Scientist: The target is a tyrosine-type recombinase/integrase from Pseudomonadota, possibly a single domain: MPEAHYAAITDPKQVAELLRAIYVYTGHPYATAALKLAPMLFQRPGELRSMKWVEIDWDKAEWNIPARKMKMKRDHLVPLSTQALELLRGIQAISGHTKYVFPSVRTDARCMSDNTINVALRSMGYPKEVMTGHGFRAMARTIMDEVLDERIDLIEHQLAHAVKDPNGRAYNRTAHLPARRNMMQRWSDYLGTLRAGAEVIHLHGKAK

The starting binder is a nanobody: EVQLVESGGGLVQAGGSLRLSCVASGIDVATSPLAWYRQPPGNERDWVATIRSEFTYYADSVKGRFTVSRDNAKNTLYLQMNSLEPEDTATYYCWDFQSEIWGQGTLVTVSS

This is the structural model for those sequences.
């Protein structure tokens, strides 16, 4: 598709169902952990699948993506929620001896394949026209903006989009970092509430 | 073994309606995520609709005109097609996401 827009589920009720499908998925532990982290971190699939243990700052709760991996060619900080840290600690017991958080199941020398997340989504009954590994970015953007009323500049920063004023000010990886940490934590909390199905219904709209 | 058998295709005039059936064996239609795809003459296979649990999803080109449903007692998936257009002319296939099995297809021809 030369003008493809990546398909994404953005309706909260459908997101809740997708999250429940992810949490019952019985694939390899690497694929399972990557699928659980994808909505929380909403990074591009290539950035997620190539995550290295040395890129994680446990003390600051940050994932430091080096410039060479980023489309914008600048280092990018992804604040890690308590839920994301818990998932990373869990998978560390399995892959912590390797360079990659998600190594290939065939060899520790390579990261997980670029198709792993999409293949899992297909097996759950989500065709590429409905949901993709890239789709978690549109999901996060839409819901954080329209449901959680998060600040647009914080959302765009976490998507690693170059947000420039009319004077062309360059991307600053540490801009608004405390606010971005809080936003990422609220996002993970919201996803957990959606998956559980109870209290999220009472908080739709601008309550947060 | 998983088998999917489509039926109900035929010739219909534009504006008409048709219901396709996909009889399944080897899977439980009530719990399996299933889809309809179609292949227009000389073109690639296109996604039409998916049913997963209580949720249904439709391609933009068929939204509001087509409805996917199932009859669990007959282990059958349906596609109700209303307000048919010549662009709906295609061979329609049933797809099981978990077993990755296609049906043999049923031809729908919509004339103006």
């Amino acid at each position: 598709m030369p003008e493809a827009h990546y398909a994404a589920i953005t309706d909260p009720k459908q997101v809740a169902e997708l999250l429940r499908a992810i949490y019952v998925y019985t694939g390899h532990p690497y694929a399972t952990a990557a699928l659980k982290l994808a909505p929380m971190l909403f990074q591009r699939p290539g950035e997620l699948r190539s995550m290295k243990w040395v890129e994680i700052d446990w003390d600051k709760a940050e994932w430091n993506i080096p410039a060479r991996k980023m489309k914008m060619k600048r280092d990018h900080l992804v604040p890690l929620s308590t839920q994301a840290l818990e998932l990373l600690r869990g998978i560390q017991a399995i892959s912590g001896h390797t360079k990659y958080v998600f190594p290939s199941v065939r060899t520790d020398a390579r990261c997980m394949s670029d198709n792993t997340i999409n293949v899992a989504l297909r097996s759950m009954g989500y065709p590429k026209e409905v949901m993709t590994g890239h789709g978690f970015r549109a999901m996060a953007r839409t819901i954080m903006d329209e449901v959680l009323d998060e600040r647009i500049d914080l959302i765009e920063h976490q998507l690693a989009h170059a947000v420039k004023d009319p004077n062309g000010r360059a991307y600053n990886r540490t801009a608004h970092l405390p606010a971005r940490r809080n936003m990422m934590q609220r996002w993970s909390d919201y996803l957990g509430t959606l998956r559980a199905g109870a209290e999220v219904i009472h908080l739709h709209g601008k309550a947060k | 073994e998983v088998q999917l058998v489509e039926s109900g295709g035929g010739l219909v005039q534009a504006g008409g309606s048709l219901r396709l059936s996909c009889v399944a064996s080897g899977i439980d239609v009530a719990t399996s995520p299933l889809a309809w795809y179609r292949q227009p003459p000389g073109n690639e296979r296109d996604w039409v609709a998916t049913i997963r649990s209580e949720f249904t999803y439709y391609a933009d080109s068929v939204k509001g005109r087509f409805t996917v449903s199932r009859d669990n007692a007959k282990n059958t998936l349906y596609l109700q097609m209303n307000s048919l257009e010549p662009e709906d002319t295609a061979t329609y296939y049933c797809w099981d996401f978990q077993s990755e099995i296609w049906g043999q297809g049923t031809l729908v021809t919509v004339s103006s």

Where do they meet?

Colleague: Mainly along the target's Lys13 to Ala21 helix and its Arg122 to Val130 stretch. Numbering the nanobody sequentially, its CDR2 residues Thr50, Arg52, Phe55 and Tyr57 span both regions. Pro33 in CDR1, Phe97 in CDR3 and framework Trp47 meet the second. All structures and outcomes here are computed, not measured.

Scientist: What does binder Phe55 to Ser do?

Colleague: Predicted affinity is far lower. Phe55 lies against target Lys13, Gln14 and Glu17, and the mutant has no reliable placement. A small hydroxyl side chain probably cannot cover that helix as the ring does.

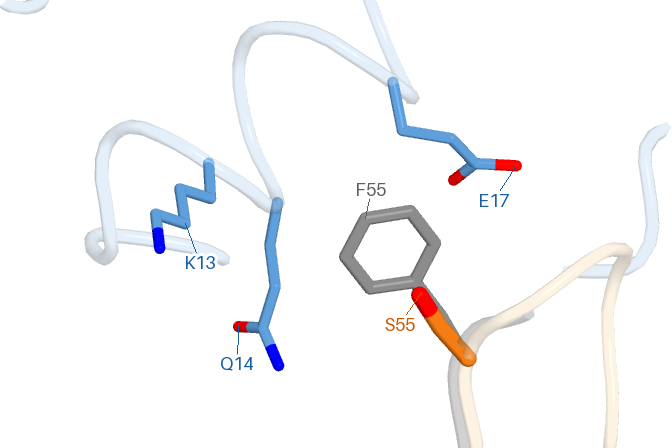
Phe55 to Ser is overlaid on the earlier pose, with the old side chain gray, the new orange, and target Lys13, Gln14 and Glu17 blue. These views use one predicted model apiece and draw its polar contacts as dashes; only those that persist from model to model count as bonds in the text.

Scientist: And Tyr57 to Ala with Phe97 to Thr?

Colleague: The pair is predicted to diminish binding sharply. Tyr57 touches target Gln14 and Val130, while Phe97 covers target Gly125 and Pro127. Without both rings the docking is uncertain, though neither mutation can be singled out.

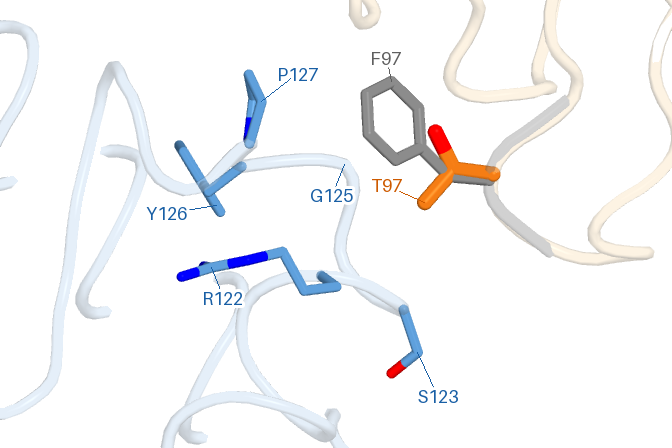
Phe97 to Thr is overlaid on the earlier pose beside target Gly125 and Pro127.

Scientist: Arg52 to Val with Tyr57 to Ile?

Colleague: That is computed to be very unfavorable. Arg52 makes a salt bridge to target Glu17 and a hydrogen bond to the target's Met124 backbone. Valine's side chain can make neither, isoleucine removes a ring, and no convincing complex emerges.

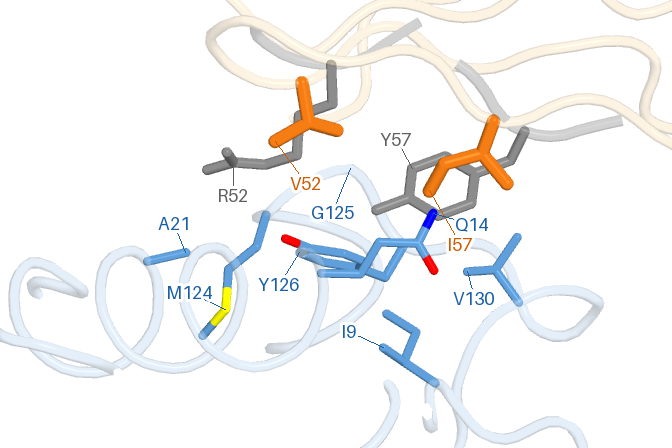
Arg52 to Val and Tyr57 to Ile appear with target Gln14, Met124, Tyr126 and Val130.

Scientist: Phe97 to Leu alone?

Colleague: Predicted affinity is much lower, with the orientation unresolved. Leucine is still hydrophobic, so the target's Gly125 and Pro127 surface may prefer a flat ring.

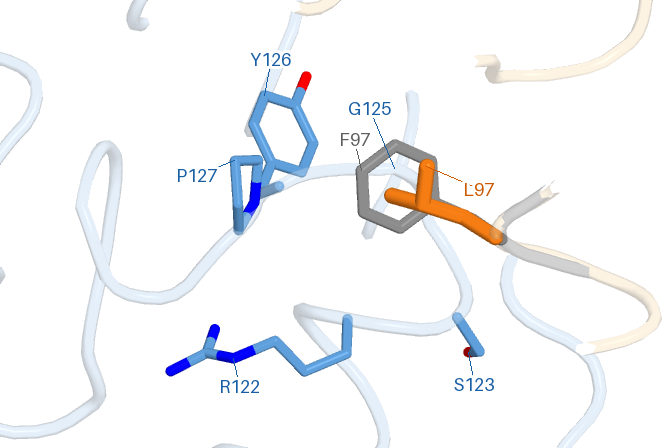
Phe97 to Leu is superimposed on the earlier pose near target Gly125 and Pro127.

Scientist: In CDR1, Thr31 to Gly with Pro33 to Ser?

Colleague: They are predicted to diminish binding. Thr31 has no steady contact, and Pro33 rests on target Met124 and Gly125. The mutant docks differently, with Ser33 hydrogen bonding to target Glu17 and Gly31 grazing target Lys13. A more flexible loop might explain the shift.

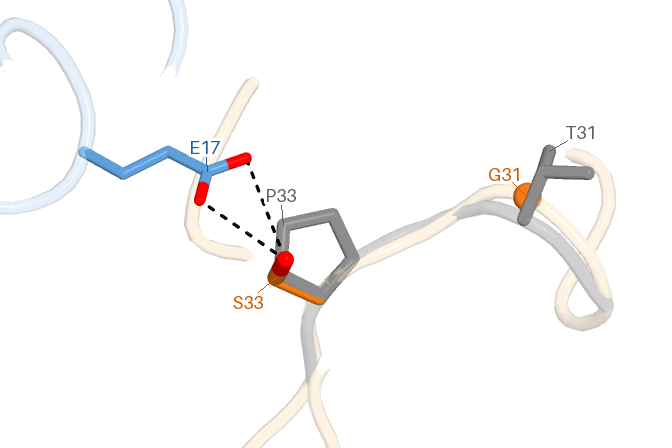
Pro33 to Ser and Thr31 to Gly appear with target Glu17, the old binder overlaid on the new pose.

Scientist: Arg52 to Leu with Phe55 to Lys?

Colleague: Predicted affinity is far lower, and the placement is unreliable. The salt bridge to target Glu17 and the ring against that helix are removed together, and lysine apparently cannot compensate.

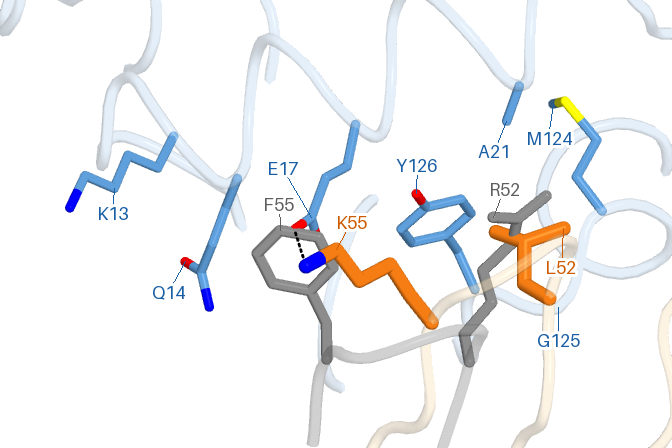
Arg52 to Leu and Phe55 to Lys are shown with target Lys13, Glu17 and Met124.

Scientist: What about Thr50 to Leu?

Colleague: It is predicted to boost binding, and this mutant becomes the working design. Both residues touch target Pro127, whose nonpolar ring probably suits leucine better. Binder Arg52 gains a hydrogen bond to target Tyr126, while binder Pro33 loses contact with target Met124.

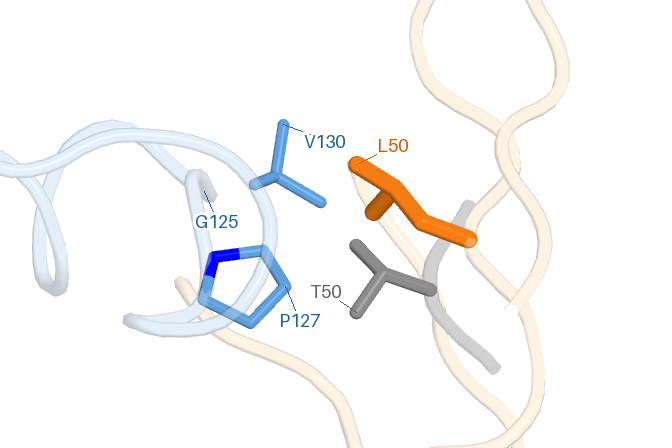
Thr50 to Leu is shown with target Gly125, Pro127 and Val130.

Scientist: From there, Tyr57 to Trp with Phe97 to Ile?

Colleague: The combination is computed to be strongly unfavorable, leaving no dependable docking. The working design's Tyr57 nestles among target Ile9, Gln14 and Val130. Tryptophan may crowd them, while isoleucine removes the ring over target Gly125.

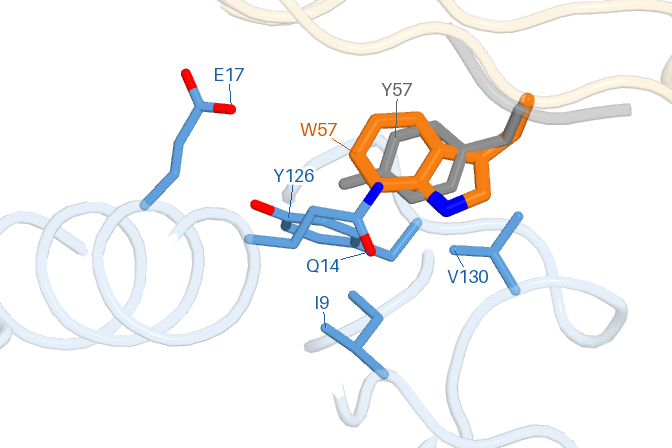
Tyr57 to Trp appears among target Ile9, Gln14 and Val130.

Scientist: Tyr57 to Lys by itself?

Colleague: Predicted affinity is lower. Lysine hydrogen bonds to target Gln14 and still touches Val130, but no longer Ile9. Binder Phe55 also loses target Lys13. New contacts from binder Leu50, Arg52 and Glu54 seem not to offset the lost aromatic packing.

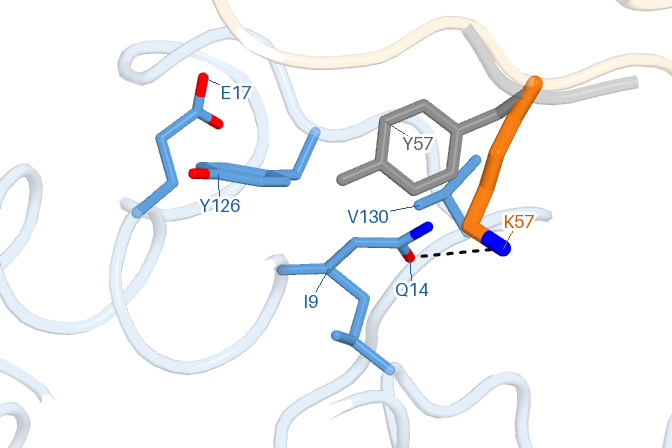
Tyr57 to Lys is drawn with target Ile9, Gln14 and Val130.

Scientist: Tyr57 to His with Phe97 to Tyr?

Colleague: They are predicted to diminish binding greatly, and the complex is poorly defined. The smaller, more polar histidine may fit less well against target Ile9 and Val130, but the ring over target Gly125 changes too.

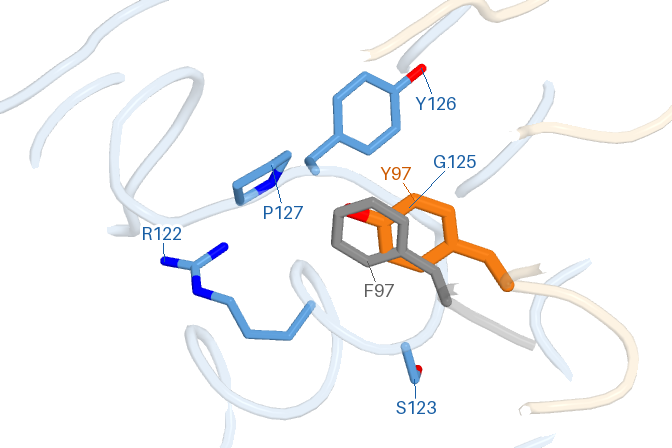
Phe97 to Tyr is shown beside target Gly125, Tyr126 and Pro127.

Scientist: And Tyr57 to His with Tyr58 to Ala?

Colleague: Predicted affinity is again far lower, without a trustworthy orientation. Binder Tyr58 has no steady target contact, which casts suspicion on histidine, although Tyr58 could be supporting CDR2.

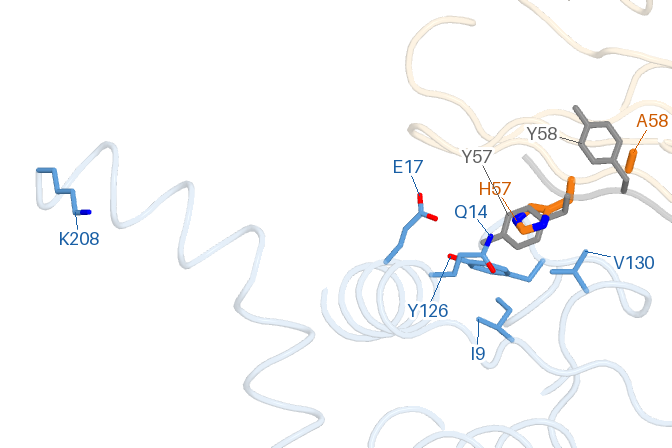
Tyr57 to His and Tyr58 to Ala appear with target Ile9, Gln14, Val130 and Lys208.

Scientist: Arg52 to Trp with Glu54 to Asp?

Colleague: That is computed to be highly unfavorable, and the docking is uncertain. Binder Glu54 has no consistent contact here, whereas Arg52 bonds to target Glu17, Met124 and Tyr126. Replacing that network with a bulky neutral ring is the likelier cause.

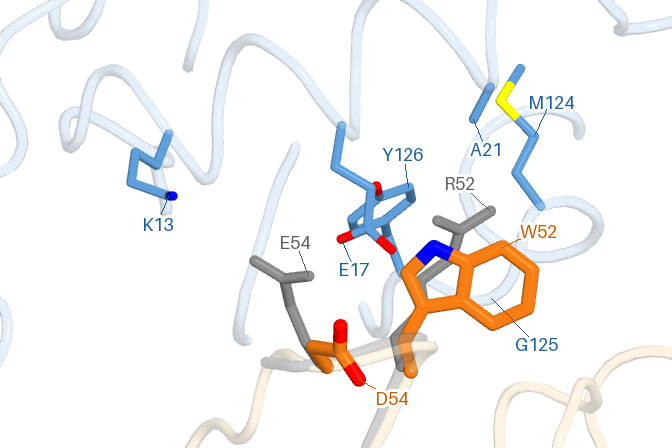
Arg52 to Trp and Glu54 to Asp are overlaid on the earlier pose near target Glu17, Met124 and Tyr126.

Scientist: Leu50 to Val with Phe97 to Tyr?

Colleague: Predicted affinity is higher, so both enter the working design. Val50 keeps the contact with target Pro127, while Tyr97 gives up Pro127 and stays on target Gly125. These contacts don't explain the gain, and neither mutation is isolated. Still, tolerance of Tyr97 here suggests that His57 hurt the earlier pairing.

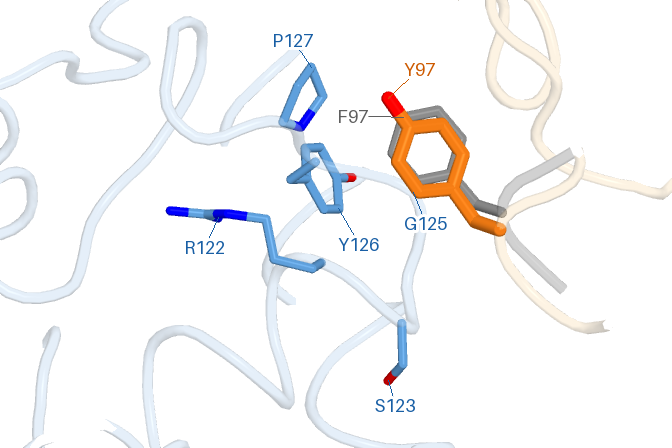
Phe97 to Tyr is drawn near target Ser123, Gly125 and Pro127.

Scientist: What about Pro33 to Glu with Tyr57 to Gln?

Colleague: Together they are computed to be very unfavorable. In the working design, Pro33 rests on target Gly125 and Tyr57 lies against target Ile9, Gln14 and Val130, but the mutant cannot be placed with any certainty. Flexible polar side chains probably cover these largely nonpolar surfaces less well than the rings do, though either mutation could be responsible.

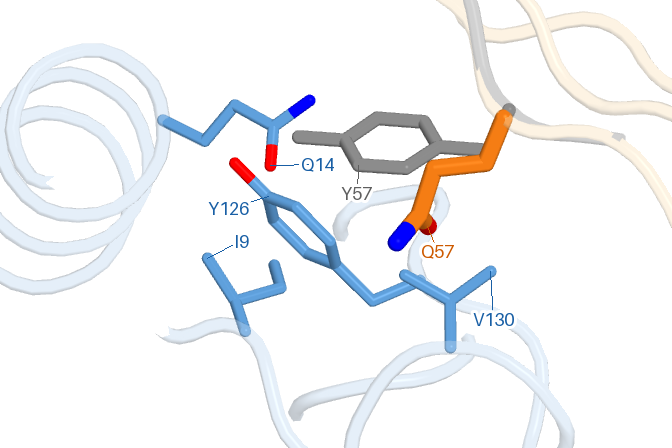
Tyr57 to Gln is overlaid on the earlier pose among target Ile9, Gln14, Tyr126 and Val130.

Scientist: Thr31 to Gly with Ser32 to Arg?

Colleague: The pair is predicted to boost binding and joins the working design. Neither position steadily touches the target, before or after. However, binder Glu54 now forms a salt bridge with target Arg20 and leans against target Glu17, with a backbone hydrogen bond as well. The effect may be indirect, through loop shape.

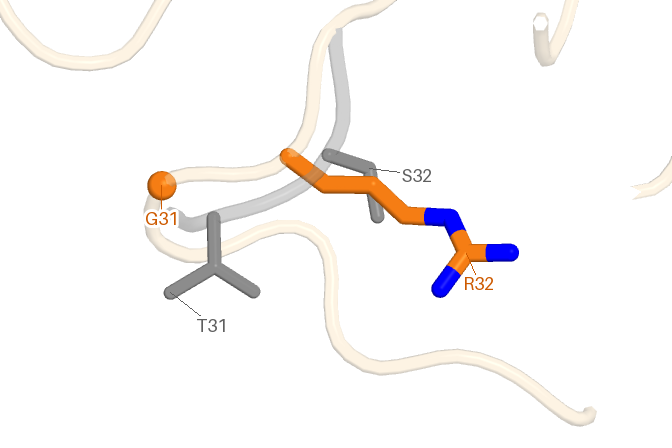
Thr31 to Gly and Ser32 to Arg are shown, with no target residue close enough to draw.

Scientist: Which design is best overall?

Colleague: The one carrying Gly31, Arg32, Val50 and Tyr97, with a confidently modelled interface and far higher predicted affinity than the start: EVQLVESGGGLVQAGGSLRLSCVASGIDVAGRPLAWYRQPPGNERDWVAVIRSEFTYYADSVKGRFTVSRDNAKNTLYLQMNSLEPEDTATYYCWDYQSEIWGQGTLVTVSS

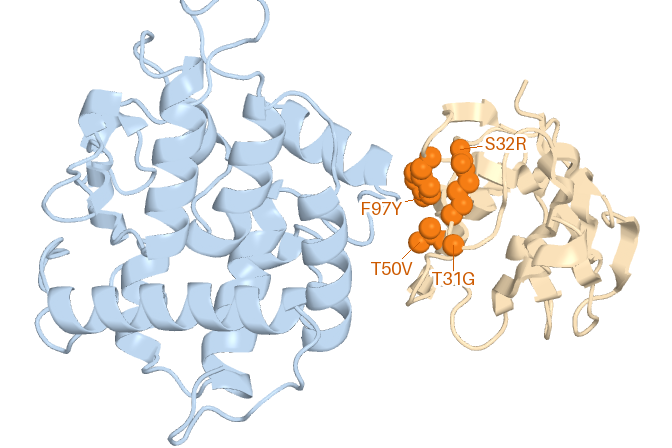
The final complex shows the target in pale blue and the binder in pale orange, with side chains that differ from the start as orange spheres.

Scientist: So what does this target want from a binder?

Colleague: The predictions favor arginine at binder position 52, linking target Glu17 to Met124 and Tyr126, with aromatic rings around it. That means Phe55 against the target helix, Tyr57 by target Gln14 and Val130, and phenylalanine or tyrosine at 97 over target Gly125. They also favor leucine or valine at 50, against target Pro127.

Binder Glu54 can reach target Arg20, despite lying near the like charge of target Glu17, which also accepts a hydrogen bond from binder Ser53. Gly31 with Arg32 is favored as a pair. Binder Pro33 and Trp47 supply nonpolar contacts, though neither is varied alone.

The predictions argue against removing the rings at 55, 57 or 97. Every mutant replacing Arg52, or putting histidine or tryptophan at 57, also fares poorly, though always alongside another mutation.